Client: My target is the ribonuclease VapC: MRALLDVNVLIALLDAAHIHHRAAHHWLAQQSDGWATCPITVNGCLRILSQPGYPGALPIADIAGRLTDATDSRSHAFWPDSLDLLHNNSLDWTKVIGHRQITDVYLLALAVDHDGCFATFDRRIQHKVLHSAREEHLIMIPGR

My starting binder is a 63-residue minibinder: QKTKEERLREFENYAAYFAEELPRLLRRLERSGSPTYRASIRRDIIFFMRDGLEEYREFKASQ

How does it sit?

Consultant: All structures and binding outcomes here are computed, not measured. Two binder helices lie against a mostly helical site. On helix 1, Glu10, Asn13, Tyr14 and Tyr17 meet the target between His25 and Gln30, while arginines reach its Asp69. Helix 2 runs from the target's Asp62 and Arg66 to its Arg22 and His26. This design is our first reference.

Client: Can I order E10H/Y14L/F47L without worrying about losing binding?

Consultant: No, predicted binding drops sharply. His10 still holds target Gln30, but Leu14 loses target Ala29, and Leu47 on helix 2 only grazes target His21, where phenylalanine also covered Arg22 and His25. The smaller side chains may leave gaps.

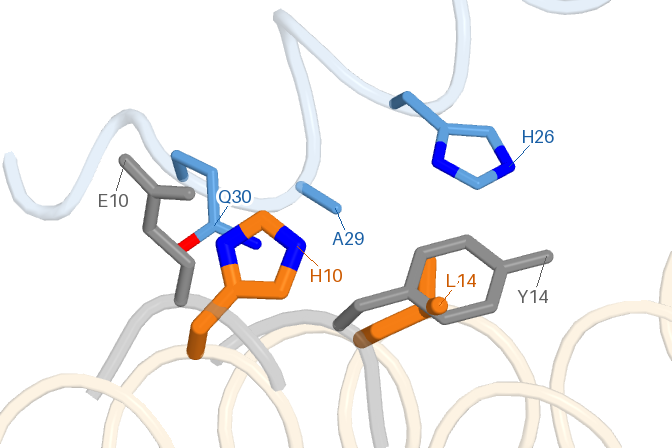
Y14L and E10H beside target His26, Ala29 and Gln30, with old side chains gray, new ones orange and target residues blue. These views use one predicted model apiece and draw its polar contacts as dashes; a bond that most other predictions lack is treated as absent in the text.

Client: Is the binder improved by Y17A/S40I?

Consultant: It appears not; modelled binding worsens. Tyr17 hydrogen-bonded to target His25 and rested against Leu28 and Ala29, whereas alanine reaches only Ala29. Ile40 on helix 2 settles against target Leu58, apparently without compensating.

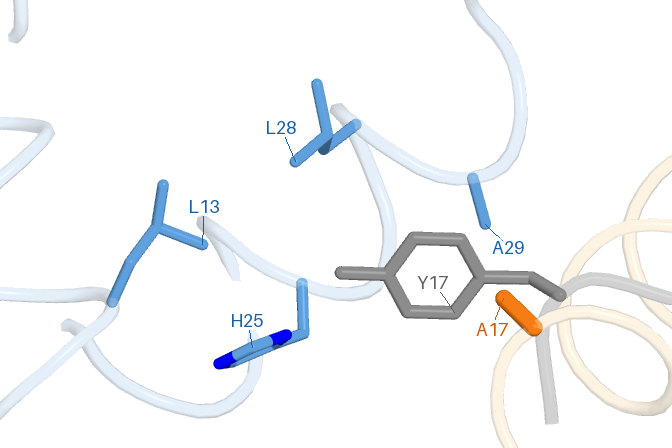
Y17A with target His25, Leu28 and Ala29.

Client: Can E10Q/Y14H/R28D out-bind the reference?

Consultant: No, it is predicted to fall far short. Gln10 keeps the contacts with target Gln30, but His14 makes only glancing ones. Asp28 trades a salt bridge with target Asp69 for a nearby like charge, which probably repels.

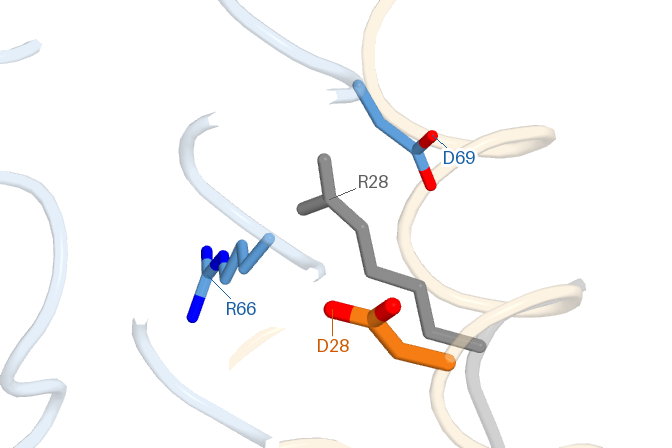
R28D near target Arg66 and Asp69, with the old binder laid onto the new pose.

Client: Predict the consequence of E10M/Y14W for target engagement.

Consultant: Probably weaker engagement. Met10 preserves the backbone hydrogen bond to target Gln30, and the larger Trp14 adds target His25. Farther away, binder Thr36 and Tyr37 lose hydrogen bonds to target Asp62, so the extra bulk may disturb the fit.

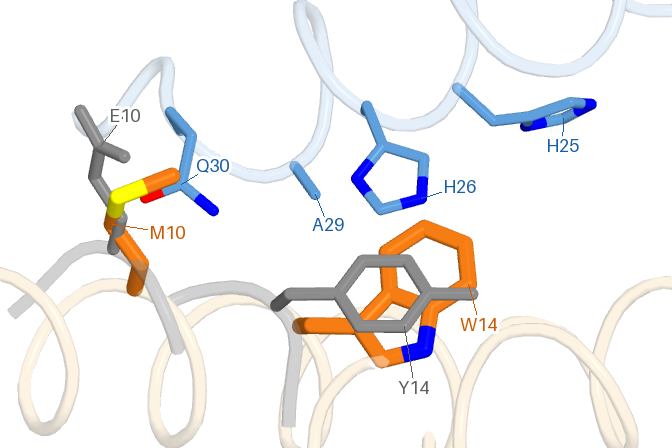
Y14W and E10M beside target His25, His26, Ala29 and Gln30.

Client: Is Y17H/Y37R/E54L safe to order?

Consultant: Yes, binding is expected to improve, and this variant becomes the reference. His17 preserves tyrosine's hydrogen bond and packing. Arg37 gives up broader contacts for a salt bridge with target Asp62. Leu54 leans on target Arg22, where glutamate had no steady contact. The pose also shifts, so no single replacement earns the credit.

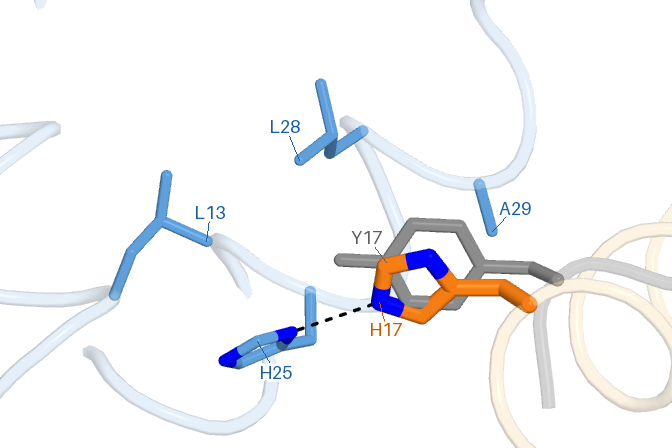
Y17H with target His25, Leu28 and Ala29.

Client: Does I41V/F48L improve the binder?

Consultant: It appears so in the predictions, and both helix 2 replacements carry into the new reference. Val41, like isoleucine, only brushes target Arg66. Leu48 gives up phenylalanine's contact with target His25, while binder Phe47 gains target Ala17. The contacts don't clearly explain the improvement.

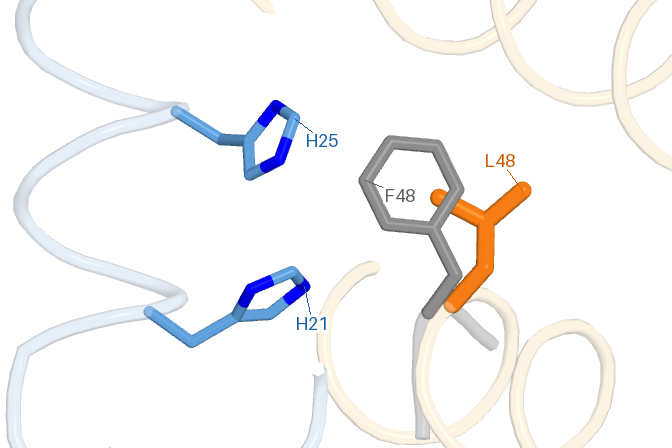
F48L near target His21 and His25.

Client: Can H17E/E21K/R37Y beat the reference?

Consultant: No, it falls far short, with no reliable pose predicted. It removes the His17 ring from beside target His25 and the Arg37 charge that paired with target Asp62; Glu21 was only marginally in contact. Without a pose, the cause stays uncertain.

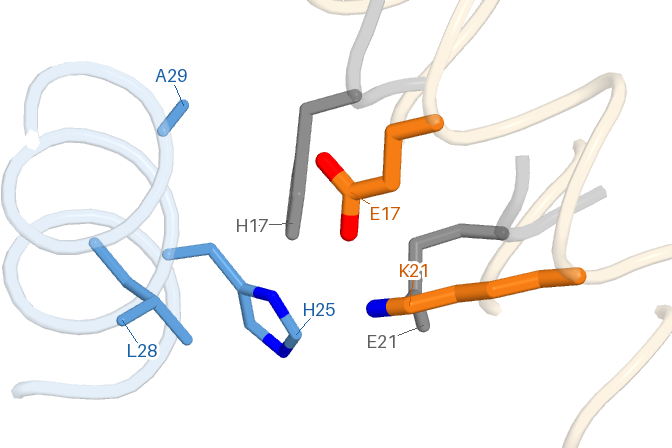
H17E and E21K near target His25, Leu28 and Ala29.

Client: What would R28F/F47K do to engagement?

Consultant: Probably weaken it. Phe28 lies against target Gly65, Arg66 and Asp69, relieving a like-charge pairing with Arg66 but sacrificing the Asp69 salt bridge. Lys47 keeps target Ala16 and loses Ala17; a charged chain may suit these nonpolar loop residues poorly.

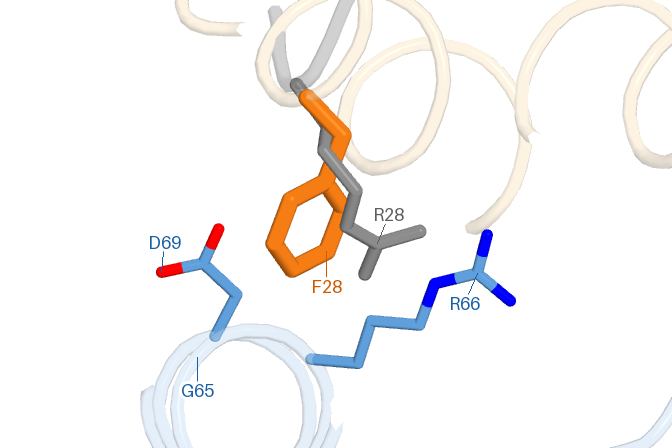
R28F with target Gly65, Arg66 and Asp69.

Client: Can I order R24K/R28F/I46A without risking binding?

Consultant: No, a large drop is predicted. Arg24 rested on target Asp69, but lysine merely skims Ala70. Phe28 lies on target Gly65 and Arg66, so neither position holds Asp69. Position 46 has no lasting target contact either way.

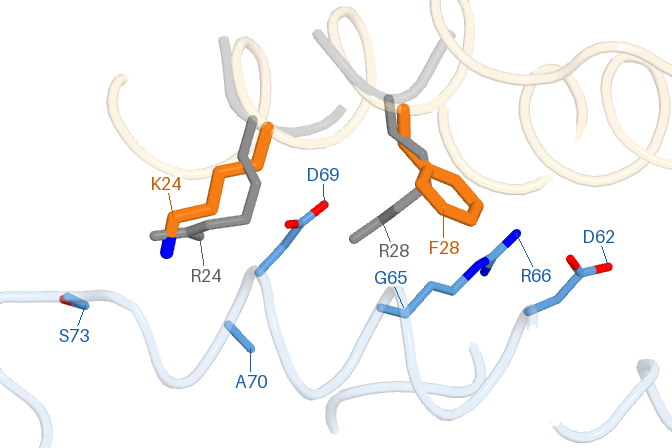
R28F and R24K near target Gly65, Arg66, Asp69 and Ala70.

Client: Is R24K/R28F alone an improvement?

Consultant: It appears not; computed binding is again much worse, so the loss doesn't require I46A. Lys24 hardly reaches target Asp69 and Phe28 lacks the salt bridge, though binder Arg31 picks one up. Since R28F/F47K cost less, arginine's longer, flat-ended side chain may matter at position 24.

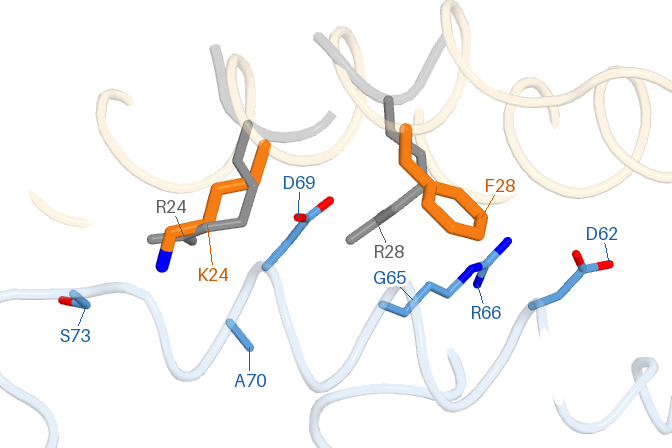
R28F and R24K near target Asp62, Gly65, Arg66 and Asp69.

Client: Can F47I/L54I/E55R outdo the reference?

Consultant: No, it is predicted to fall far behind, without a dependable pose. Glu55 formed a salt bridge with target Arg22 and a hydrogen bond with His26, so arginine there plausibly repels. The branched isoleucines could also spoil the packing that Phe47 and Leu54 supplied.

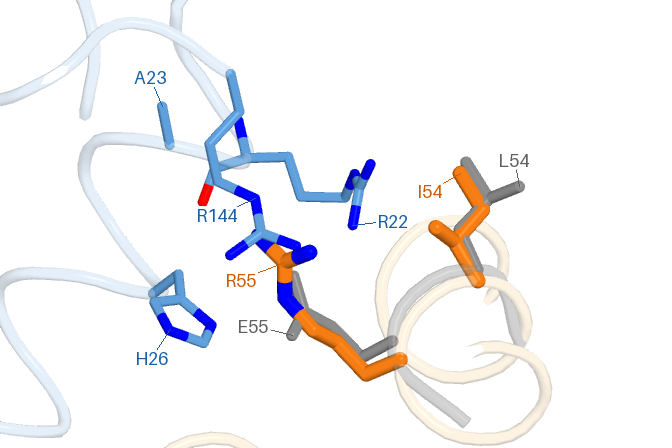
E55R and L54I near target Arg22 and His26, with the variant laid onto the earlier design's pose.

Client: Predict how R37M/D51M/L54S affects engagement.

Consultant: Probably much weaker engagement. Met37 touches target Asp62 and Arg66 but cannot form a salt bridge. Met51 spreads from target Arg22 onto His25 and His26, Ser54 swaps packing on Arg22 for a hydrogen bond, and binder Phe47 leaves the target's alanines. The new contacts seem not to repay the lost charges and packing.

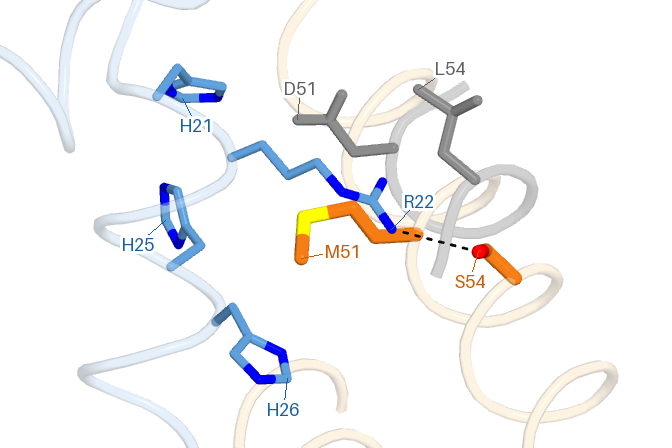
D51M and L54S beside target Arg22, His25 and His26.

Client: Could I safely order D51N/L54P/E58N?

Consultant: No, predicted binding falls steeply and the pose is unresolved. All three original residues met target Arg22, Glu58 through a salt bridge. The asparagines remove complementary charge, and proline may break helix 2.

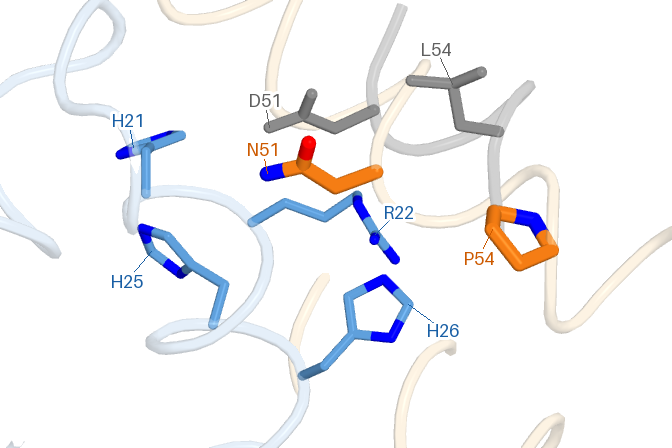
D51N and L54P near target Arg22, His25 and His26.

Client: Is the binder better with E10P/H17K/L54S?

Consultant: It appears not; modelled binding is far worse, with no trustworthy pose. Proline may distort helix 1 where Glu10 met target Gln30. Lys17 lacks the ring that lay against target His25, and Ser54 offers target Arg22 less surface than leucine.

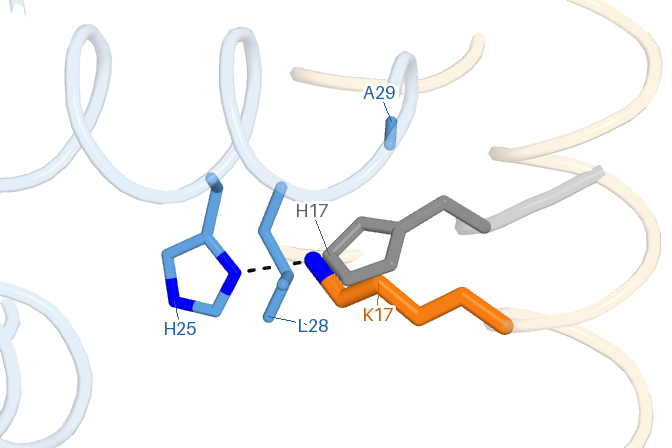
H17K near target His25, Leu28 and Ala29.

Client: Can H17Q/D44W/L54E out-bind the reference?

Consultant: No, it is predicted to trail badly, and no convincing pose emerges. Trp44 cannot replace aspartate's salt bridge with target Arg66, Gln17 drops the ring, and Glu54 removes the leucine that met target Arg22. Any of these could contribute.

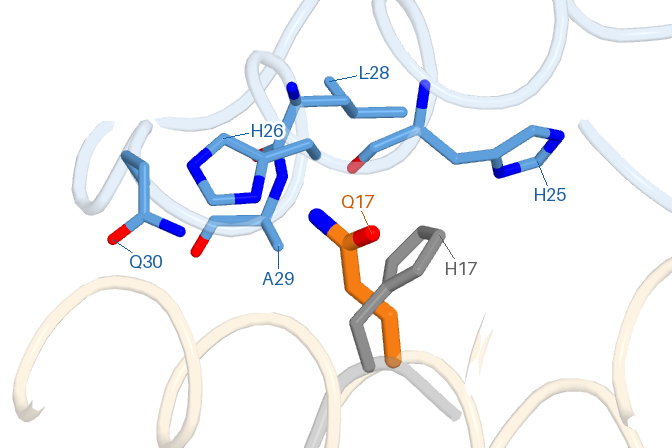
H17Q near target His25, Leu28 and Ala29, with the variant laid onto the earlier design's pose.

Client: What does F47K/R57A mean for engagement?

Consultant: Probably a weaker hold. Lys47 again keeps target Ala16 but loses Ala17. Position 57 has no steady target contact before or after, so the lost phenylalanine is the likelier cause.

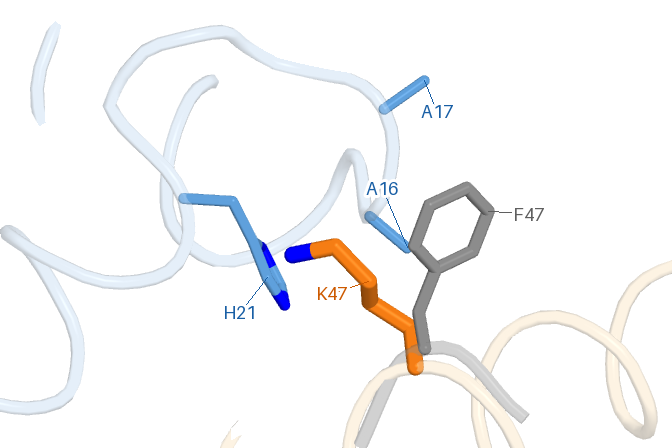
F47K beside target Ala16, Ala17 and His21.

Client: Can I order Q1M/L48F and keep the binding?

Consultant: No, binding is expected to drop. Position 1, at the binder's tip, stays clear of the target. Phe48 regains target His25, so a restored contact need not help. This hints that leucine suits position 48 better, though the contacts don't show why.

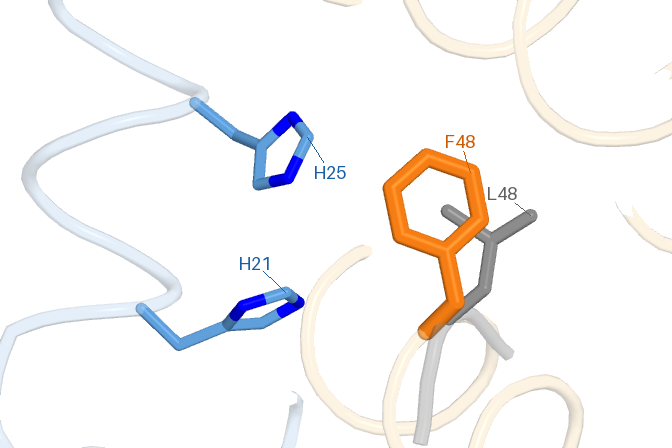
L48F near target His21 and His25.

Client: Which design comes out best?

Consultant: The one carrying Y17H/Y37R/I41V/F48L/E54L, with a confidently modelled interface and better predicted binding than the start: QKTKEERLREFENYAAHFAEELPRLLRRLERSGSPTRRASVRRDIIFLMRDGLLEYREFKASQ

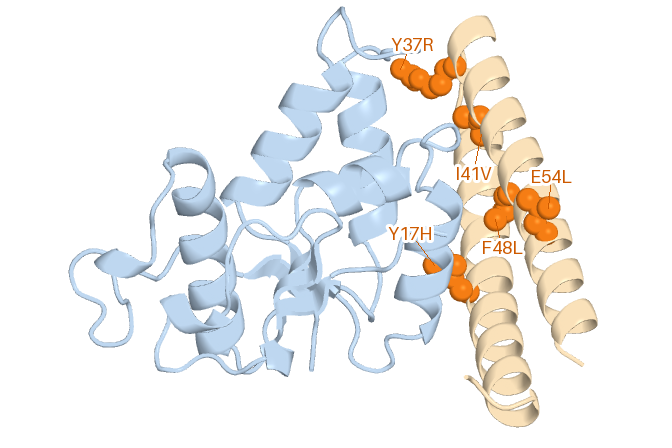
The whole final complex, with the target pale blue, the binder pale orange and side chains that differ from the start as orange spheres.

Client: What does this target want from a binder?

Consultant: The predictions favor matched charges plus well-placed rings, though every variant combines replacements, so individual preferences are inferences.

On helix 1, they favor Glu10 and Asn13 at target Gln30, Tyr14 at Ala29, and a hydrogen-bonding ring such as His17 against His25 and Leu28. Arginines at binder positions 24 and 28 suit target Asp69.

On helix 2, they favor Arg37 for target Asp62, Ser40 and Asp44 for Arg66, and Phe47 for Ala16 and Ala17. Target Arg22 is best surrounded by the binder's acidic Asp51, Glu55 and Glu58, with nonpolar Leu54 alongside. The smaller Val41 and Leu48 are favored together.

They disfavor reversing the charges facing target Asp69 or Arg22, putting proline in either helix, giving up the rings at binder positions 17 and 47, and adding bulk merely to gain contacts.